Mutating a nanobody against a DjlA N-terminal domain protein

The target is the co-chaperone DjlA N-terminal domain-containing protein from Cyanophyceae.

Target sequence: MLLFEKAKELLHYSENEQAQDEAIIDLLYLVMLSDKAIKLSEQDFVTDYVSSLDLPSKHSWEFYINAALPKVRTALQSQEKTEALLLDISDRLKHHNLRNLALEVVQELIQVDSTIAVEESALVEKIRQRFGF

Starting nanobody, numbered sequentially along the chain: QVQLQESGGGLVQPGGSLRLSCAASGSSRILFKMGWYRQVPGKERELVATITVNGRTKFADSARGRFTISRGNAKNTVYLQMNNLKPEDTAVYYCWSFGPSRADRETWGQGTQVTVSS

Predicted complex (target, then binder):
Amino acid sequence: MLLFEKAKELLHYSENEQAQDEAIIDLLYLVMLSDKAIKLSEQDFVTDYVSSLDLPSKHSWEFYINAALPKVRTALQSQEKTEALLLDISDRLKHHNLRNLALEVVQELIQVDSTIAVEESALVEKIRQRFGF
Amino acid sequence: QVQLQESGGGLVQPGGSLRLSCAASGSSRILFKMGWYRQVPGKERELVATITVNGRTKFADSARGRFTISRGNAKNTVYLQMNNLKPEDTAVYYCWSFGPSRADRETWGQGTQVTVSS
Repeated sequence: MLLFEKAKELLHYSENEQAQDEAIIDLLYLVMLSDKAIKLSEQDFVTDYVSSLDLPSKHSWEFYINAALPKVRTALQSQEKTEALLLDISDRLKHHNLRNLALEVVQELIQVDSTIAVEESALVEKIRQRFGF
Repeated sequence: QVQLQESGGGLVQPGGSLRLSCAASGSSRILFKMGWYRQVPGKERELVATITVNGRTKFADSARGRFTISRGNAKNTVYLQMNNLKPEDTAVYYCWSFGPSRADRETWGQGTQVTVSS
């Protein structure tokens, strides 16, 4: 019974939905790590967001977070690499409604403890431009 | 602090329909997940349906195919459309939310009674 129900969940979770979830998670980590000072409130926010996605099967939030961190750290080594990751994220988030959601979640993240780093603010404006807002 | 207010409960005949609504107030923050649980006297609350901020839904087996769940434009309102209601759906229905901070992590409404009887 449980295995059969798990198989049904996998059949309903498309590759596009996974790529979209991963893109928003990549975006959240990119913003959170951009000022090189990680706040506990931001870590809690991202963890709670990821856990709320109800990801099926072995693609647990822990598994994906471990995959995202090296990608984001590499992207933050230069502005060119950051732009490349943002382009990749925007290609995975093609629909306007999904881009709007992603931006809203990012804005909630940077405001979670009522202080906003200059690096975070600058990156959010770059994201807005890439998403066509 | 998030507060949830349910509406739409009542008495309905078997086979009928009801639409429950829940509005969140007290915070402008995005609620990551919202949903409905129900409770029959003497039993534990049980999941009915949830919906994430990105629209992903989950249903209890007893609700699948008969109920639908949706979120409003501002993401702070959730609706449960209940069709083909049965006497075993009689319960107090509670709105539930999962928020972005420890203070708003889990919030419950006061409940609305749904009674299905001939």

All structures and binding effects described here are computed predictions, and none has been measured.

Trial 1. With the starting nanobody as the reference, threonine 50 is mutated to asparagine and proline 100 to valine. Thr50 in CDR2 only grazes target Asp54, while Pro100 in CDR3 rests against target Phe45. Predicted binding is reduced. The variant has no reliable pose, so its contacts cannot be read, and either mutation could be responsible.

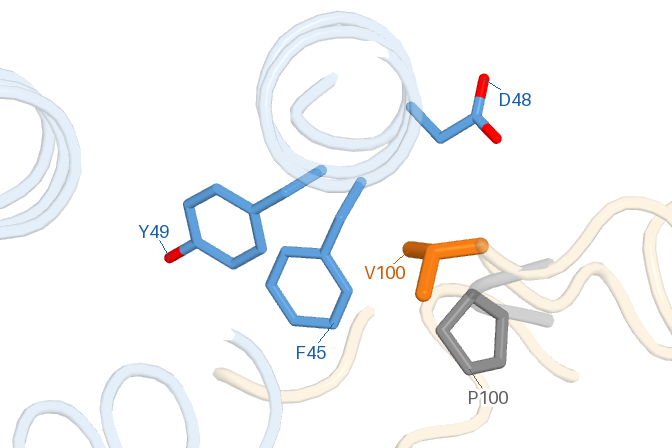
Proline 100 to valine, overlaid near target Phe45, Asp48 and Tyr49, with the old side chain gray, the new one orange and target residues blue. Throughout, dashed lines are the polar contacts of just the one model drawn; the text counts only contacts that most of the models share.

Trial 2. Two CDR1 residues change: isoleucine 30 to tryptophan and phenylalanine 32 to leucine. Ile30 lies against target Glu104 and Glu108, and Phe32 against target Phe45, Asp48, Tyr49 and Ser52. Predicted affinity falls sharply, and the placement of the nanobody becomes uncertain. Enlarging one packing residue while shrinking another may spoil the loop's fit.

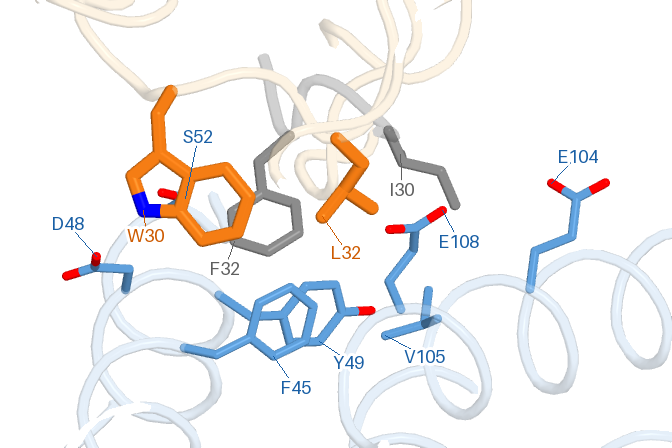
Isoleucine 30 to tryptophan and phenylalanine 32 to leucine, with target Phe45, Tyr49, Glu104 and Glu108.

Trial 3. The mutations are asparagine 54 to glutamine in CDR2 and glycine 99 to serine in CDR3. Asn54 hydrogen-bonds to target Asp21, whereas Gly99 has no lasting contact. The result is a predicted gain, and the variant becomes the reference. Gln54 hydrogen-bonds to target Tyr49 and lies against Leu101. Ser99 finds no steady partner, and binder Arg102 loses its salt bridge to target Asp44. Glutamine's longer reach may help, but so may serine's stiffer backbone.

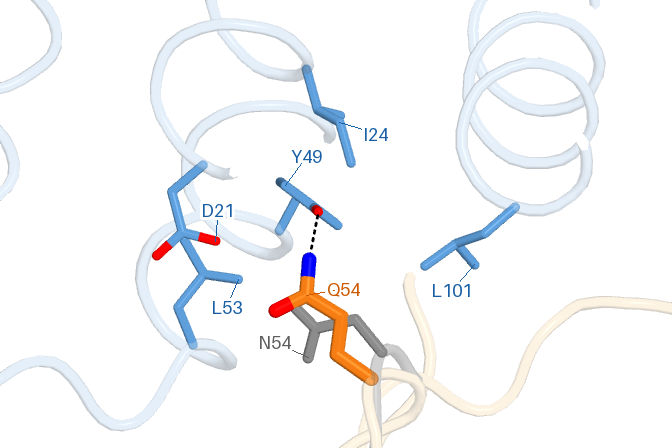
Asparagine 54 to glutamine, with target Asp21, Tyr49 and Leu101.

Trial 4. Isoleucine 30 to tryptophan is paired with threonine 50 to arginine. Ile30 sits against target Glu104, Val105 and Glu108, with a backbone hydrogen bond to Glu108; Thr50 just brushes target Asp54. The modelled interaction gets weaker. Trp30 adds a hydrogen bond to Glu104 and Arg50 forms a salt bridge with Asp54, but Trp30 leaves Val105 and binder Val53 leaves target Leu101. The new polar bonds, which must compete with water, may not repay the lost hydrophobic packing.

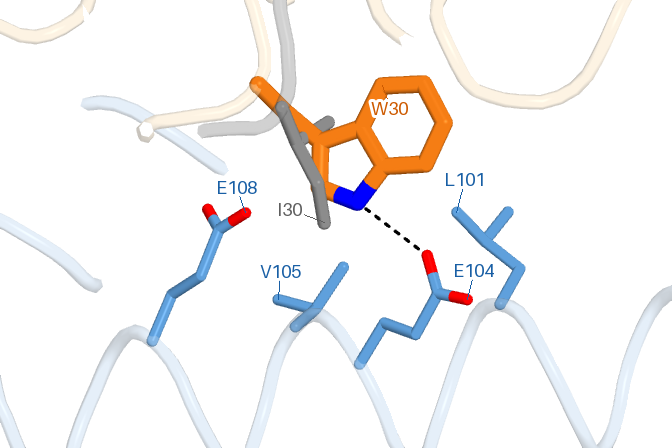
Isoleucine 30 to tryptophan, with target Leu101, Glu104, Val105 and Glu108.

Trial 5. A single CDR1 mutation takes arginine 29 to histidine. Arg29 leans on target Glu108. Predicted binding is essentially unchanged, so the reference keeps arginine. His29 retains the contact and adds a hydrogen bond to Glu108, while binder Arg102 regains its salt bridge to target Asp44. In this design, position 29 seems to accept either polar side chain.

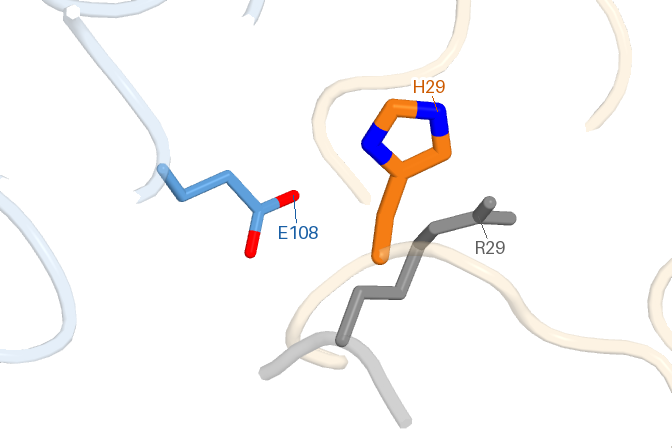
Arginine 29 to histidine, beside target Glu108.

Trial 6. In CDR3, phenylalanine 98 is mutated to histidine. The phenyl ring lies against target Asp48 and Ser52. Predicted affinity rises, and His98 enters the reference. It hydrogen-bonds to target Ser51. Elsewhere, binder Lys58 forms a salt bridge with target Asp54, and framework Lys75 with target Glu108, while Pro100 leaves target Phe45. A polar ring plausibly suits these polar neighbors, although the benefit may come from the wider readjustment.

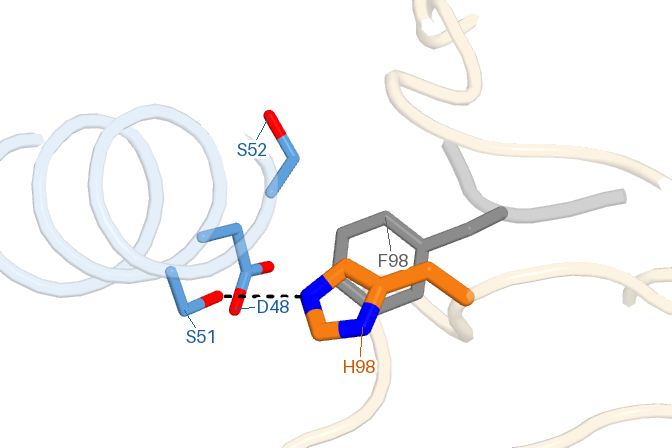
Phenylalanine 98 to histidine, with target Asp48, Ser51 and Ser52.

Trial 7. Phenylalanine 32 to leucine is tested alone. In the reference, Phe32 nestles among target Phe45, Asp48, Tyr49 and Val105. This brings a predicted loss. Leu32 keeps Asp48 and Tyr49 and picks up Ser52, but misses Phe45 and Val105. The binder's His98 hydrogen bond and Lys75 salt bridge also disappear. A broad aromatic ring probably spans this largely hydrophobic patch between helices better than leucine can.

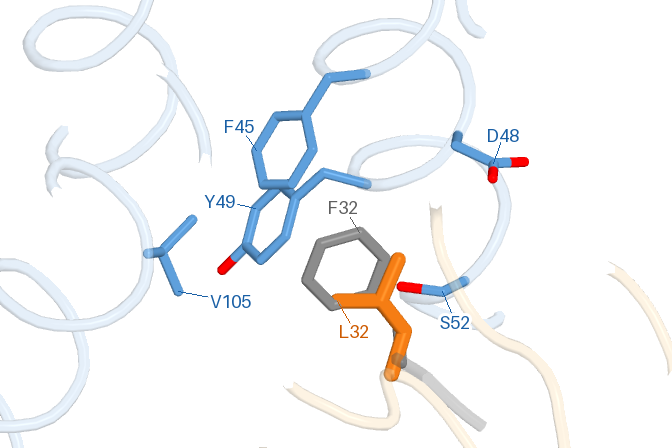
Phenylalanine 32 to leucine, with target Phe45, Asp48, Tyr49, Ser52 and Val105.

Trial 8. Phenylalanine 32 to leucine is combined with proline 100 to glycine. Phe32 occupies the patch just described, and Pro100 makes only glancing contact with target Asp48. The variant is inferior by the score. Leu32 reaches just Asp48 and Tyr49, and Gly100 skims target Phe45, Asp48 and Val112. Since leucine alone already lowers predicted binding, glycine's own effect is unclear, but its flexibility offers no rescue.

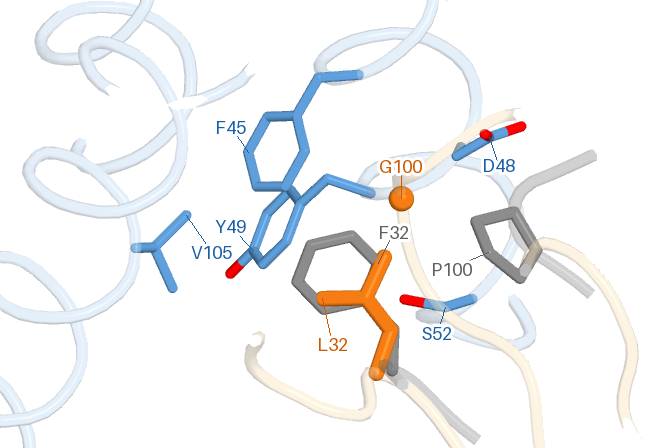
Phenylalanine 32 to leucine and proline 100 to glycine, with target Phe45, Asp48, Tyr49 and Val105.

Trial 9. Isoleucine 30 to leucine accompanies phenylalanine 32 to leucine. Ile30 rests on target Glu108, and Phe32 on target Phe45, Asp48, Tyr49 and Val105. Predicted binding is reduced. Leu30 scarcely reaches Val105 and Glu108, and Leu32 again misses Phe45 and Val105. Moving isoleucine's branch point may loosen the packing, though the missing ring could explain the result by itself.

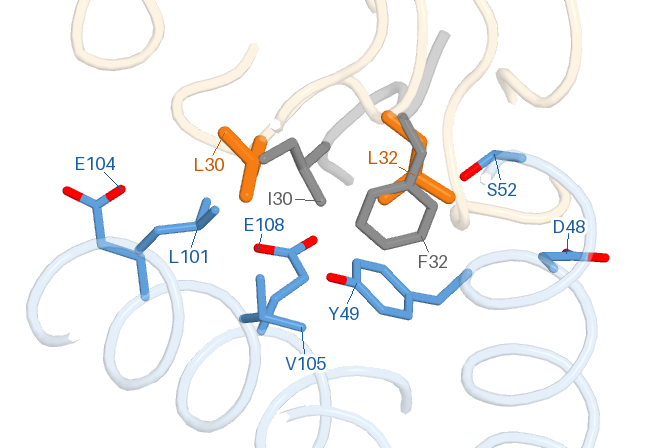
Isoleucine 30 and phenylalanine 32 each to leucine, with target Asp48, Tyr49, Val105 and Glu108.

Trial 10. The mutations are arginine 56 to lysine in CDR2 and histidine 98 to leucine. Arg56 forms a salt bridge with target Asp21, and His98 hydrogen-bonds to target Ser51. A large predicted loss follows, leaving no dependable pose. Lysine keeps the charge but lacks arginine's flat, forked hydrogen-bonding group, and leucine removes the ring at 98. Either difference might matter.

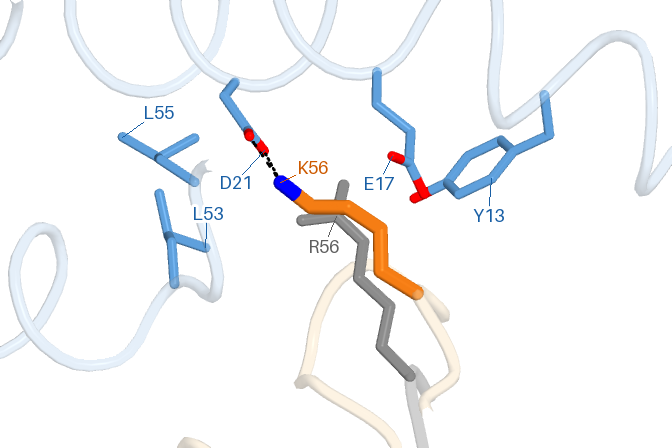
Arginine 56 to lysine, with target Tyr13, Glu17, Asp21 and Leu53.

Trial 11. Histidine 98 to phenylalanine, a return to the starting residue, comes with proline 100 to isoleucine. His98 bonds to target Ser51, while Pro100 hardly meets target Asp48. The modelled interaction gets stronger, and both mutations are carried forward. Phe98 has no steady contact, but Ile100 lies against target Thr47 and Ser51 and makes a backbone hydrogen bond to Asp48. Binder Ser99 now bonds to Asp48 too. Replacing proline frees a backbone NH and may let CDR3 settle along the helix, though the two mutations are not separated here.

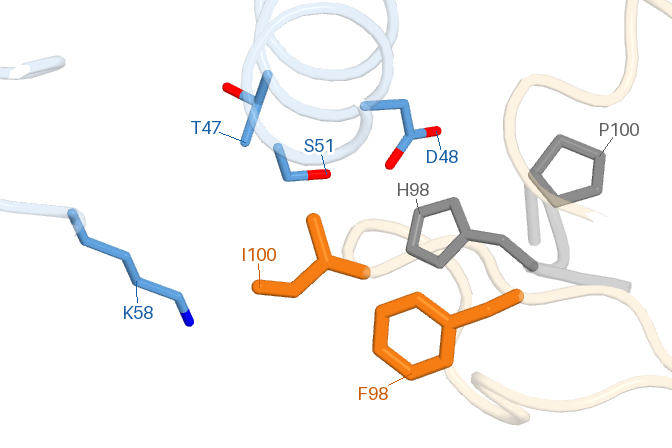
Histidine 98 to phenylalanine and proline 100 to isoleucine, overlaid near target Thr47, Asp48 and Ser51.

Trial 12. Isoleucine 100 is mutated to alanine. Ile100 covers target Thr47 and Ser51, with its backbone bonded to Asp48. Predicted affinity falls steeply. The nanobody shifts, Ala100 lands on target Phe45, and binder Phe32, Val53 and Gln54 lose their packing with target Val105, Tyr49 and Leu53, respectively. Alanine also has a backbone NH, so that group is not enough. Isoleucine's larger side chain probably holds the loop in place.

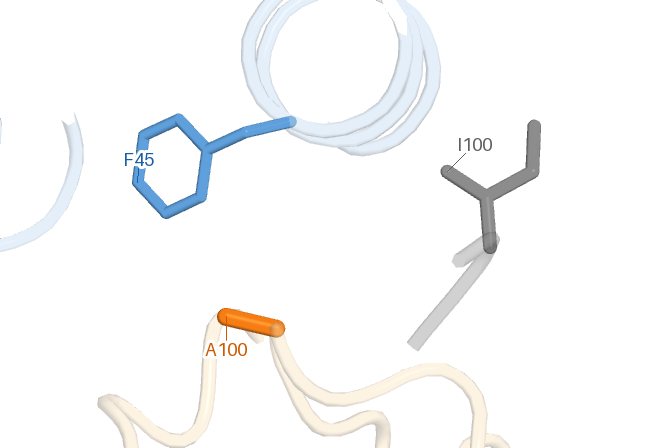
Isoleucine 100 to alanine, overlaid near target Phe45.

Trial 13. Glutamine 54 to threonine is joined by serine 101 to phenylalanine in CDR3. Gln54 hydrogen-bonds to target Tyr49 and Ser52 and lies against Tyr49 and Leu53. Ser101 touches target Asp44 and bonds to Asp48 through both backbone and side chain. The variant is far inferior by the score, and its pose is unresolved. Threonine may be too short for glutamine's partners, while phenylalanine puts a bulky ring where a hydroxyl met an acid.

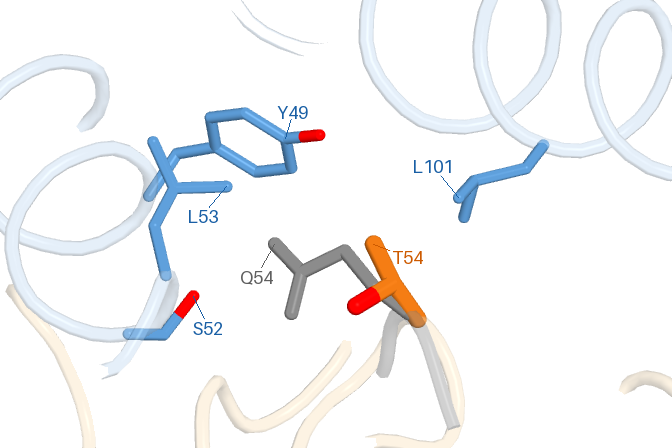
Glutamine 54 to threonine, overlaid near target Tyr49, Ser52, Leu53 and Leu101.

Trial 14. In CDR1, arginine 29 is mutated to phenylalanine and lysine 33 to asparagine. Arg29 now lies against target Phe45 and Val112, and Lys33 forms a salt bridge with target Asp54. Predicted binding is greatly reduced. The pose moves, Phe29 finds no stable partner, and Asn33 bonds to the backbone of target Ser52. Binder Leu31 takes Phe32's place against target Phe45, Asp48 and Tyr49. Removing two positive charges near an acidic surface may let the loop slip.

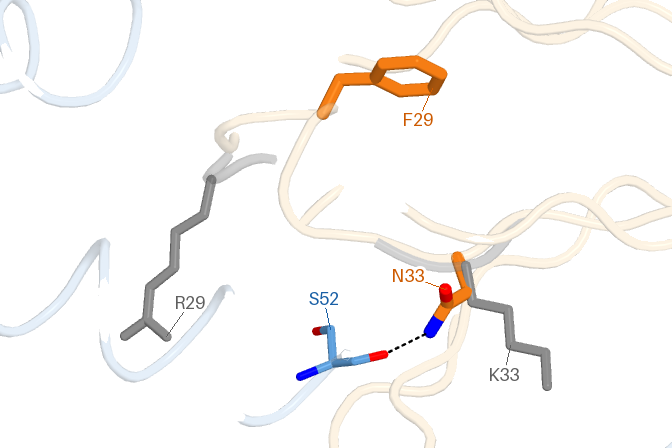
Arginine 29 to phenylalanine and lysine 33 to asparagine, overlaid near target Ser52.

Trial 15. Lysine 58 to serine in CDR2 is paired with serine 101 to glycine. Binder Lys58 rests on target Asp54 and forms a salt bridge with it; Ser101 touches target Asp44 and hydrogen-bonds to Asp48. The modelled interaction gets much weaker. In a shifted pose, Ser58 has no lasting contact and Gly101 only brushes Asp48. Each mutation removes a partner for a target aspartate, so both may contribute.

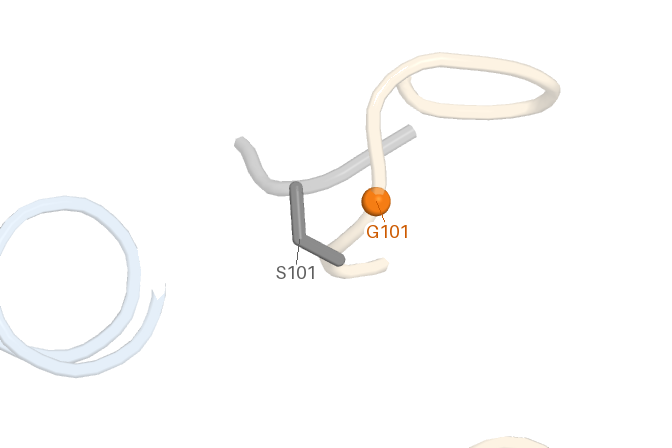
Serine 101 to glycine in overlay, with no target residue close enough to be drawn.

The best design overall comes from trial 11. It differs from the start by asparagine 54 to glutamine, glycine 99 to serine and proline 100 to isoleucine. Its predicted binding is greatly improved, and its interface is modelled with confidence.

Final sequence: QVQLQESGGGLVQPGGSLRLSCAASGSSRILFKMGWYRQVPGKERELVATITVQGRTKFADSARGRFTISRGNAKNTVYLQMNNLKPEDTAVYYCWSFSISRADRETWGQGTQVTVSS

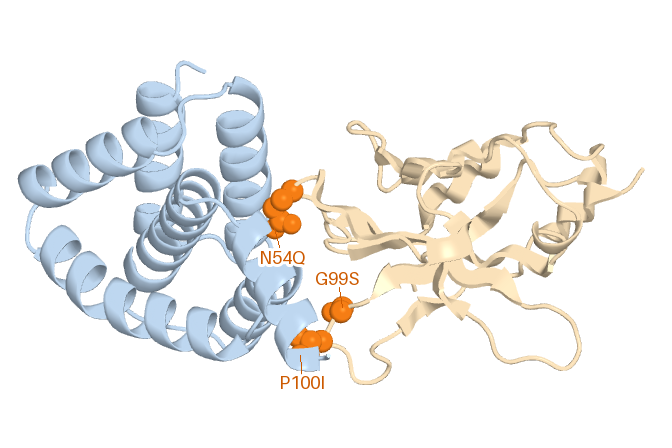
The final complex, with the target pale blue, the nanobody pale orange and side chains that differ from the start as orange spheres.

For this target, the predictions favor hydrophobic packing surrounded by polar partners for its acidic residues. The clearest preferences, each isolated by a single mutation, are an aromatic ring at binder position 32, against target Phe45, Tyr49 and Val105, and isoleucine's bulk at 100, against target Thr47 and Ser51. Binder Ile30 and Val53 extend the packing to target Val105 and Leu101.

Support for the polar positions comes from paired mutations and is less certain. The favored design has a long amide at 54 reaching target Tyr49 and Ser52, and serines at 99 and 101 bonding to target Asp48. Its Lys33 and Lys58 pair with target Asp54, and its Arg56 with target Asp21. Histidine is tolerated at 29 and favored at 98 in earlier references, although the best design has arginine and phenylalanine there.

The predictions argue against shrinking binder residues 32 or 100 and, more tentatively, against tryptophan at 30, changes to Thr50, or removing the groups that meet the target's aspartates. Extra hydrogen bonds and salt bridges do not guarantee a predicted gain, particularly when packing is lost along the way.